The target was the four helix bundle protein from Bacteria candidate phyla.

Target sequence: MYKFEKLNVWQESMLLSKLCYGISKELPTFERNGLSDQIRRAVTSILLNIAEGSGSESDKEFLRFLYISKKSLYEVVALLKFIEYEYKIGIEKTLNQTDTVGKLLNGLIRKLKAES

Starting binder: DDDDDDDDDDEDSDDNSEYKKEINKLFFKIFSLFMIIDAFLEELEDEDAISDDEYDSIMSIIEELLDILEKLLEEVFELQEKLDEQ

This is the structural model for those sequences.
């Protein structure tokens, strides 16, 4: 079991990715290469950067990857709100999951900054 | 003919258009900020090219930009709720 698989933030980002992939399938077919692709790329960036950062040799490198994940999390939030604005697609469950991921991500960032 | 008030405009139409214009401006700012934050994150990728002081300064800038981004997203939520109440 890899180190990142034990991280709560990674596990919750996996759940967030499931929810975002579900929303991407609700979008019209013409969005396949637009908003559907953008939200899938943004959410997978969160979990992949957490995983890559957890293998980093230094806390500075880990923090860089976590900030990439944090930016990508805000990108997911922005895309969700834009999707809700443009379409009648329910996003409340997915937004609640972004809050969960955000709290865990901020906690990990704070822990690393205190140790460095 | 009594002129009761200057309630002469379709307030619902004007107010909804103004909310939508503001929401669109906020989304433009939000998506523009992602490009700026990405540029700063790219500067951190080449650790050999920057000092520890430069690293700390860039991280502080990224944190400030993310705080602004969060605030703009909250403004979108608030305006969208107001639009839905109409």
């Amino acid at each position: 079991m890899y180190k990142f698989e034990k991280l709560n933030v990674w596990q919750e980002s996996m759940l967030l990715s499931k929810l975002c992939y579900g929303i991407s399938k609700e979008l019209p077919t013409f969005e396949r290469n637009g908003l559907s692709d953008q939200i899938r790329r943004a959410v997978t960036s969160i979990l992949l950067n957490i995983a890559e950062g957890s293998g980093s040799e230094s806390d500075k490198e880990f923090l860089r990857f976590l900030y990439i994940s944090k930016k990508s999390l805000y990108e997911v939030v922005a895309l969700l709100k834009f999707i809700e604005y443009e379409y009648k697609i329910g996003i409340e469950k997915t937004l609640n999951q972004t809050d969960t991921v955000g709290k865990l991500l901020n906690g990990l960032i704070r822990k690393l900054k205190a140790e460095s | 003919d009594d002129d009761d008030d200057d309630d002469d405009d379709d307030e619902d139409s004007d107010d909804n258009s103004e909310y939508k214009k503001e929401i669109n401006k906020l989304f433009f700012k939000i998506f523009s900020l992602f490009m700026i934050i990405d540029a700063f994150l790219e500067e951190l990728e080449d650790e050999d090219a920057i000092s520890d002081d430069e690293y700390d300064s860039i991280m502080s800038i990224i944190e400030e930009l993310l705080d602004i981004l969060e605030k703009l997203l909250e403004e979108v939520f608030e305006l969208q709720e107001k639009l839905d109440e109409q």

All structures and all verdicts on binding here came from computation, not from experiment.

The first design, L26A+E45K, showed a large decrease in predicted affinity and could not be placed reliably on the target. On the binder's first helix, Leu26 had made no lasting contact, while Glu45 had rested against target Arg64. A lysine there may have been repelled by the arginine, though losing Leu26 could also have disturbed the binder's fold. The starting binder remained the current lead.

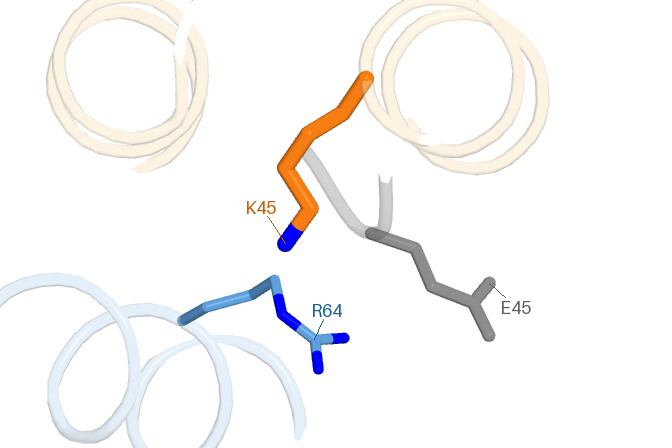
E45K near target Arg64, overlaid on the earlier pose, with the old side chain gray, the new one orange and the target blue. Each close-up shows one of several predicted models, with close polar atoms joined by dashes; only those that persist from model to model count as bonds in the text.

L44M+E63A gave a poorer predicted binder. Met44 touched target Arg64 as leucine had. On the second helix, Ala63 still met target Tyr67 but lacked glutamate's hydrogen bond to it and its salt bridge to target Lys113, a plausible source of the decline.

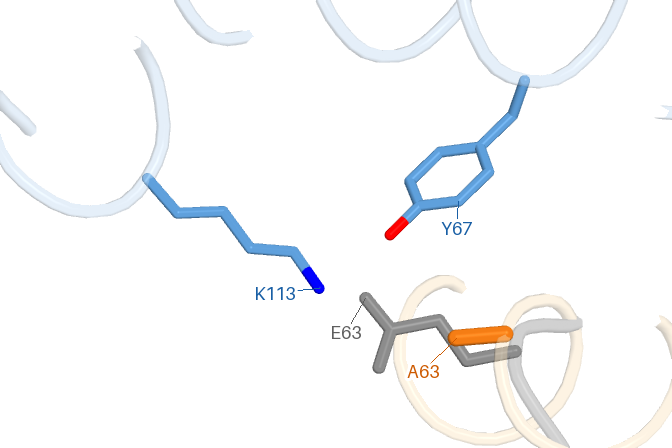
E63A with target Tyr67 and Lys113.

With M59F+L73H, the modelled interface deteriorated. Phe59 reached target Leu63 as well as Tyr67, and His73 formed hydrogen bonds to the target backbone at Tyr74 and Ala78. These additions may not have repaid the cost of putting a polar ring where leucine had covered target Tyr74, Val77 and Ala78.

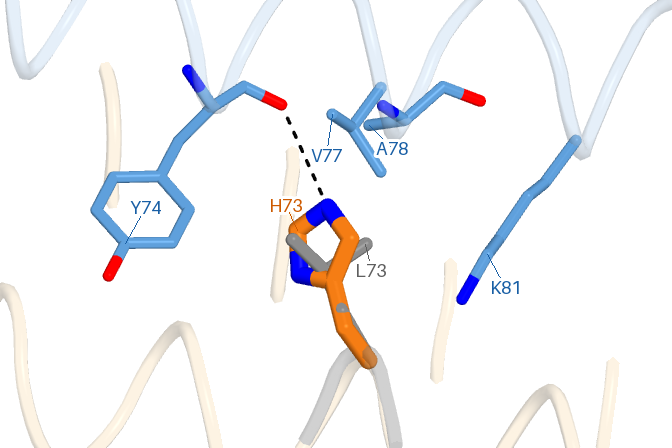
L73H with target Tyr74, Val77, Ala78 and Lys81.

Predicted affinity was lower for K20I+D52L. Binder position 20 only grazed target Tyr85 with either residue. Leu52 stayed against target Lys60 but could not reproduce aspartate's salt bridge, suggesting that this lysine preferred a polar partner.

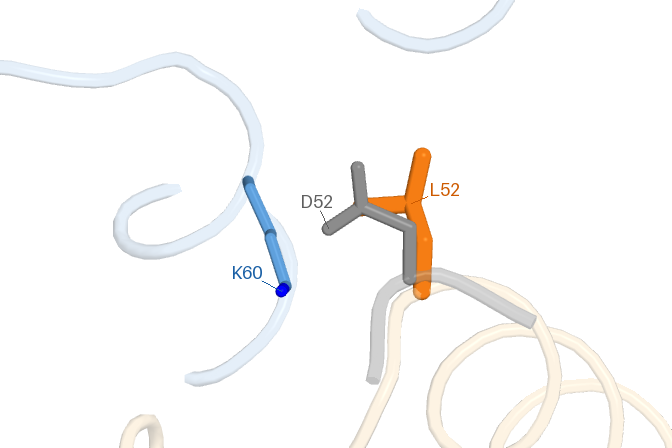
D52L with target Lys60.

E47F+D52N left predicted affinity about the same. In the binder's loop, Phe47 settled against target Glu61, while Asn52 replaced the salt bridge to target Lys60 with a hydrogen bond. The changes may have been individually neutral or may have offset each other, and neither was kept.

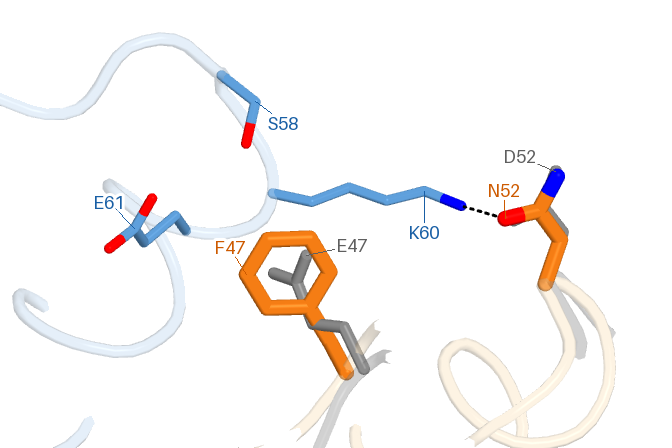
E47F+D52N with target Ser58, Lys60 and Glu61.

F27M+D52Q decreased predicted affinity. Binder Phe27 had nestled among target Lys81, Phe82 and Tyr85, whereas methionine merely brushed Ala78, and binder Ile23 and Phe31 lost contacts too. Since Gln52 hydrogen-bonded to target Lys60 as the tolerated asparagine had, the missing ring seemed the likelier cause.

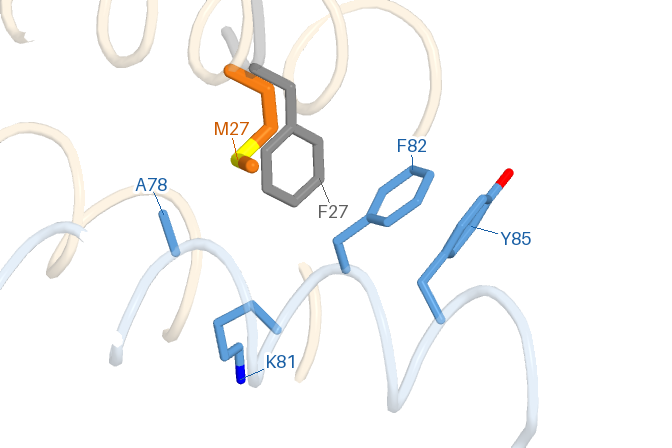
F27M with target Ala78, Lys81, Phe82 and Tyr85.

L41F+F77I increased predicted affinity. Both positions kept their partners: Phe41 lay against target Tyr67 and Ile68, and Ile77 against target Lys81. Elsewhere, binder Gln80 gained a hydrogen bond to the backbone of Lys81, and binder Tyr55 traded one to the backbone of target Lys60 for contact with Arg64. The larger ring at 41 may have covered its hydrophobic patch more fully, but neither change was tested alone. This design became the current lead.

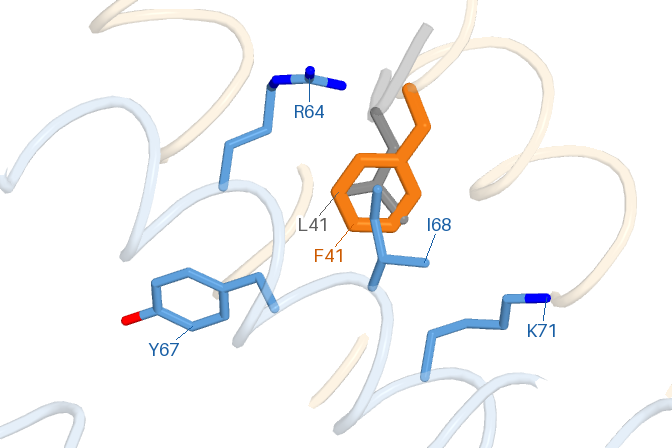
L41F with target Arg64, Tyr67, Ile68 and Lys71.

F41I+E63F was a poorer predicted binder than that lead. Ile41 held on to target Ile68 but no longer reached Tyr67. Phe63 leaned on target Tyr67 and Lys113 without the hydrogen bond or salt bridge, so either change could have contributed.

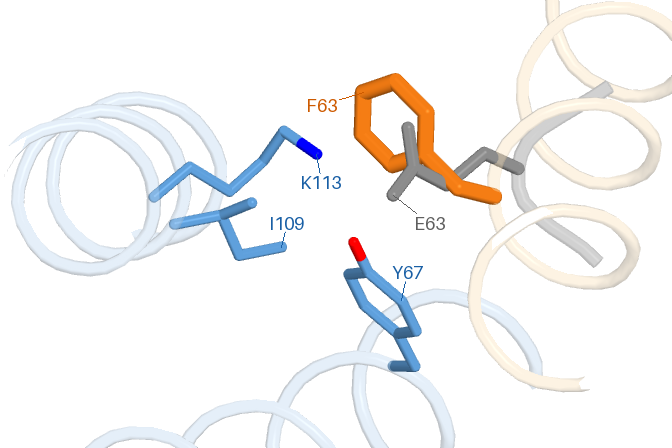
E63F with target Tyr67, Ile109 and Lys113.

For E63L+L66D, predicted affinity was far lower, and the binder shifted on the target. Leu66 had sat among target Tyr67, Lys70, Lys71 and Tyr74. Aspartate instead hydrogen-bonded to Tyr67 and formed a salt bridge with Lys70, while Leu63 gave up glutamate's polar bonds. Lysines have long, greasy stems, so the site around binder position 66 probably suited a hydrophobic residue despite its positive charges.

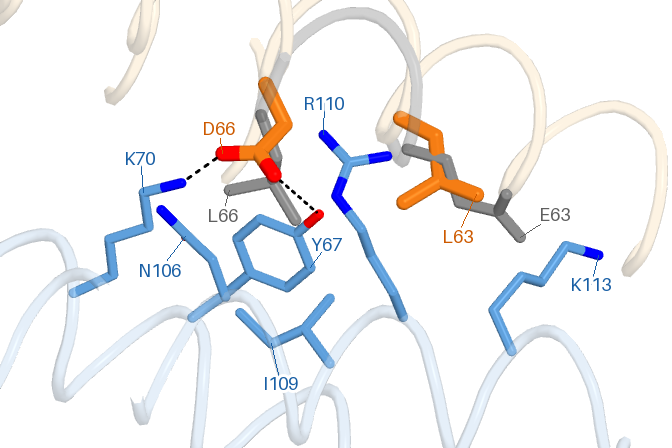
E63L+L66D with target Tyr67, Lys70, Asn106, Ile109, Arg110 and Lys113, the old binder overlaid on the new pose.

The modelled interface deteriorated with F27I+E63K. Ile27 scarcely reached target Phe82 and let go of Lys81 and Tyr85. Lys63 still touched target Tyr67 but placed a positive charge beside Lys113, presumably turning attraction into repulsion.

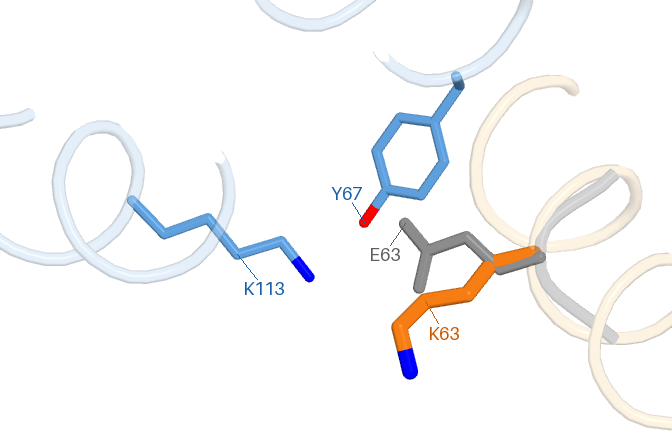
E63K with target Tyr67 and Lys113.

F27V+M59K lowered predicted affinity sharply and yielded no trustworthy bound structure, so the new contacts were unknown. Valine was probably too small to fill the place of Phe27, and lysine brought a charge to where Met59 had lain against target Tyr67.

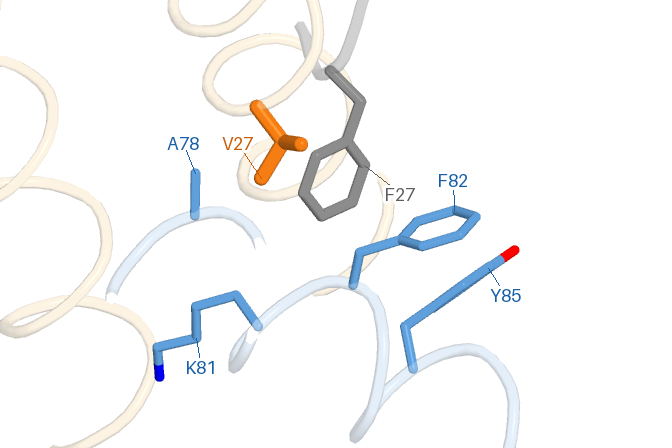
F27V with target Ala78, Lys81, Phe82 and Tyr85.

After I23Y+I77D, predicted affinity was essentially unchanged. Tyr23 kept the contact with target Tyr85 and hydrogen-bonded to the backbone of Lys81, whose side chain formed a salt bridge with binder Asp77. Binder Gln80 lost its hydrogen bonds to that same lysine, so gains and losses may have balanced. The current lead stood.

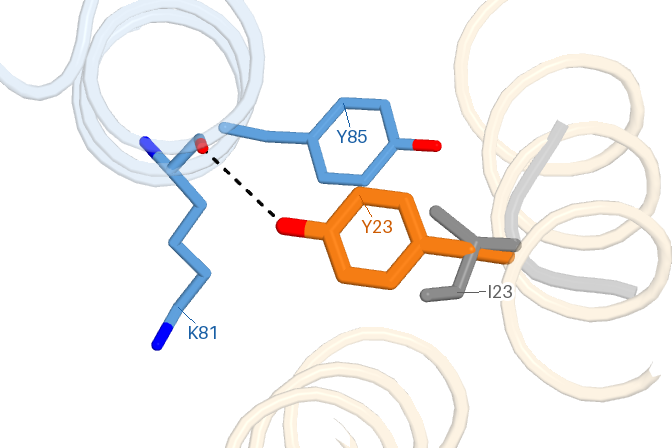
I23Y with target Lys81 and Tyr85.

F41I+Y55K produced a poorer predicted binder. Ile41 again lost target Tyr67, this time touching Ile68 and Lys71. Binder Tyr55 had lain along target Lys60 and Arg64, but lysine found no stable contact, perhaps because those like charges pushed it away.

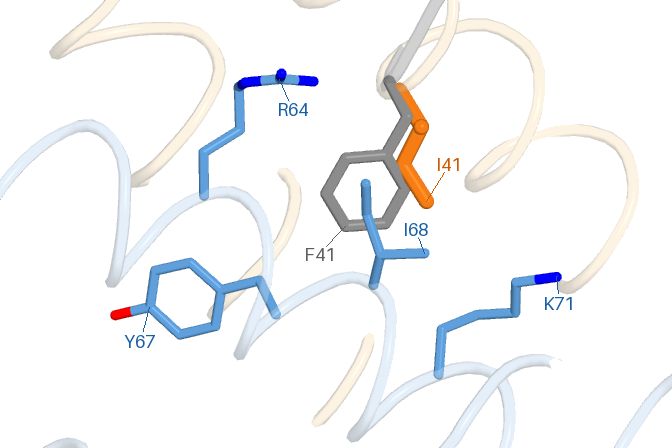
F41I with target Arg64, Tyr67, Ile68 and Lys71.

With F27W+E63H, the modelled interface deteriorated greatly. Trp27 contacted target Ala78, Lys81 and Phe82 but not Tyr85, and binder Phe31 and Gln80 lost interactions nearby, possibly through crowding. His63 preserved the hydrogen bond to target Tyr67 but not the salt bridge to Lys113. These differences did not clearly explain so large a drop.

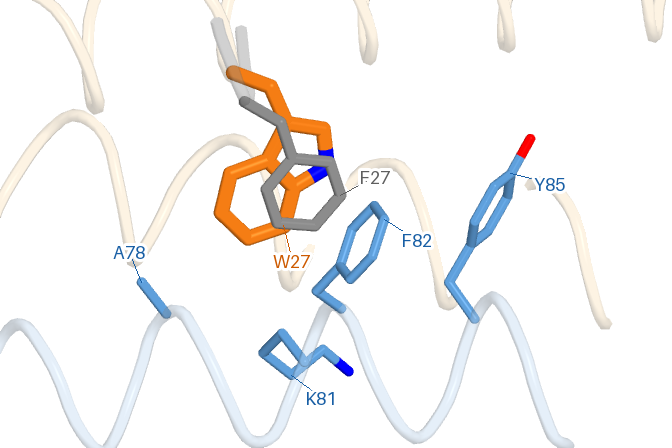
F27W with target Ala78, Lys81, Phe82 and Tyr85.

Predicted affinity decreased with F34Q+L73A. Binder Phe34 had spanned target Lys71, Tyr74, Glu75 and Ala78. Glutamine hydrogen-bonded to Lys71 but left Tyr74 and Ala78, and the short Ala73 retained only target Val77. Together the changes appeared to strip hydrophobic cover from the middle of the site.

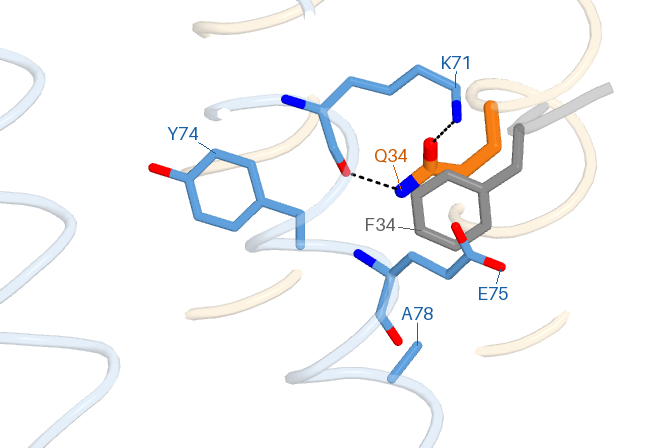
F34Q with target Lys71, Tyr74, Glu75 and Ala78.

F34H+Y55H also had lower predicted affinity. His34 hydrogen-bonded to the backbone of target Glu75 but lost Ala78, while His55 lost target Lys60 and hardly met Arg64. Smaller, more polar rings seemed unable to cover the same surface.

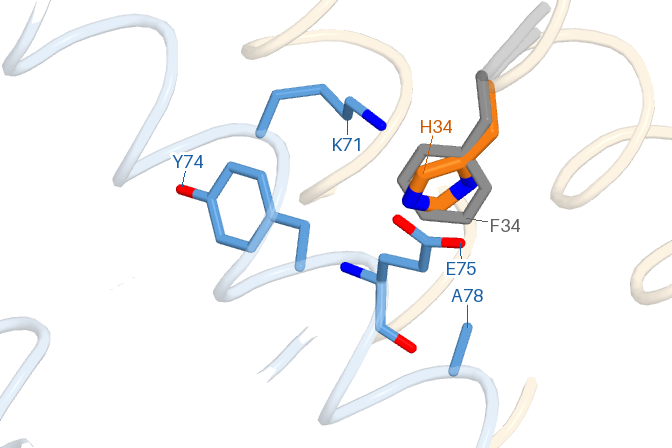
F34H with target Lys71, Tyr74, Glu75 and Ala78.

With L69M+Q80M, the modelled interface improved. Met69 touched target Tyr74 as leucine had. Met80 exchanged glutamine's hydrogen bonds to target Lys81 for packing against Lys81 and Tyr85, and binder Asn24 gained a hydrogen bond to that tyrosine. A flexible, nonpolar side chain plausibly suited the lysine stem and the aromatic ring, although the credit belonged to the pair. Both changes joined the current lead.

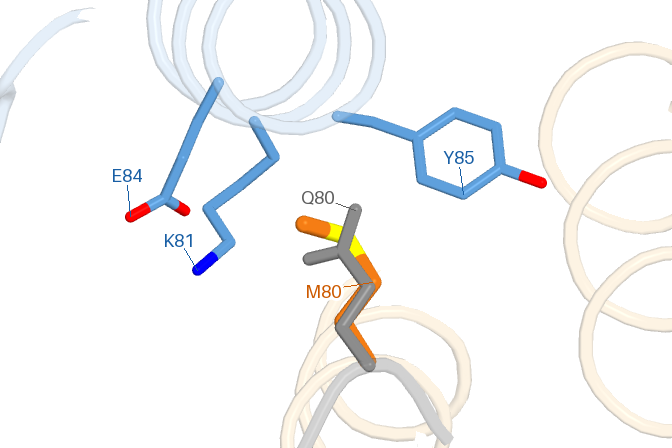
Q80M with target Lys81, Glu84 and Tyr85.

Y19L+E81A made no appreciable difference to predicted affinity. Neither binder position engaged the target steadily before or after, which fitted the result, and the changes were not carried forward.

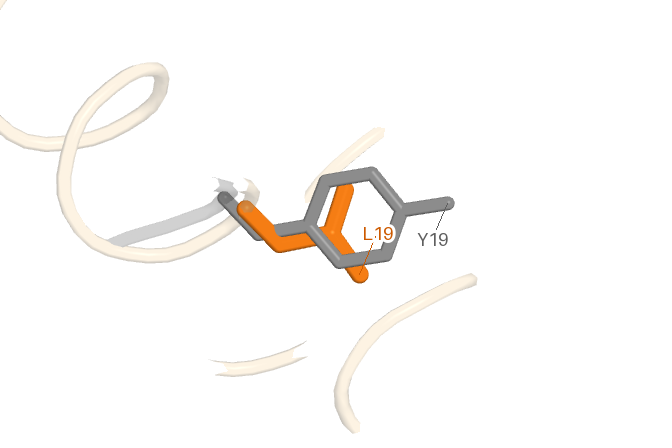
Y19L, with no target residue near enough to be drawn.

The best design overall was L41F+L69M+F77I+Q80M, a better predicted binder than the starting one, with a confidently modelled interface.

Final binder: DDDDDDDDDDEDSDDNSEYKKEINKLFFKIFSLFMIIDAFFEELEDEDAISDDEYDSIMSIIEELLDIMEKLLEEVIELMEKLDEQ

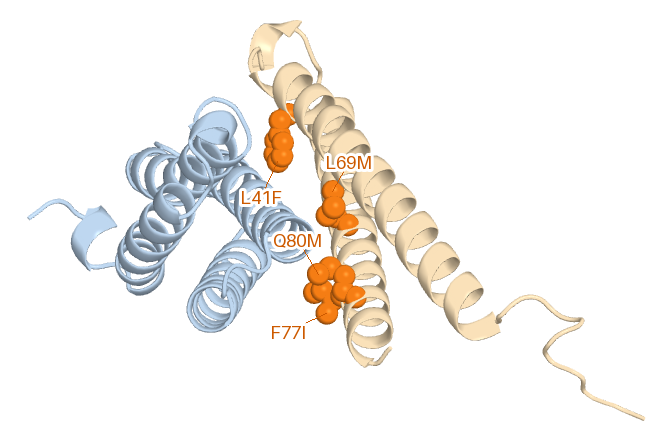
The final complex, with the target pale blue, the binder pale orange and side chains that differ from the start as orange spheres.

Because changes came in pairs, preferences at single positions remained inferences. The predictions favored broad hydrophobic cover of the target's helical face. On the binder's first helix, that meant phenylalanine at 27 against target Lys81, Phe82 and Tyr85, at 34 against Tyr74 and Ala78, and at 41 against Tyr67 and Ile68. On the second, they favored Tyr55, Met59, Leu66 and Leu73, along with methionines at 69 and 80, while position 77 accepted varied side chains.

The favored designs also matched the target's positive charges. Binder Glu63 engaged both target Tyr67 and Lys113, and every design that replaced it was a poorer predicted binder. Binder Asp52 paired with target Lys60, with asparagine apparently tolerated, and binder Asp38, never varied, paired with target Lys71.

The predictions argued against lysine at binder positions 45, 55, 59 and 63, near the target's basic residues, and against smaller or bulkier substitutes for Phe27. They also disfavored polar residues at binder positions 34, 66 and 73, even when these formed new hydrogen bonds.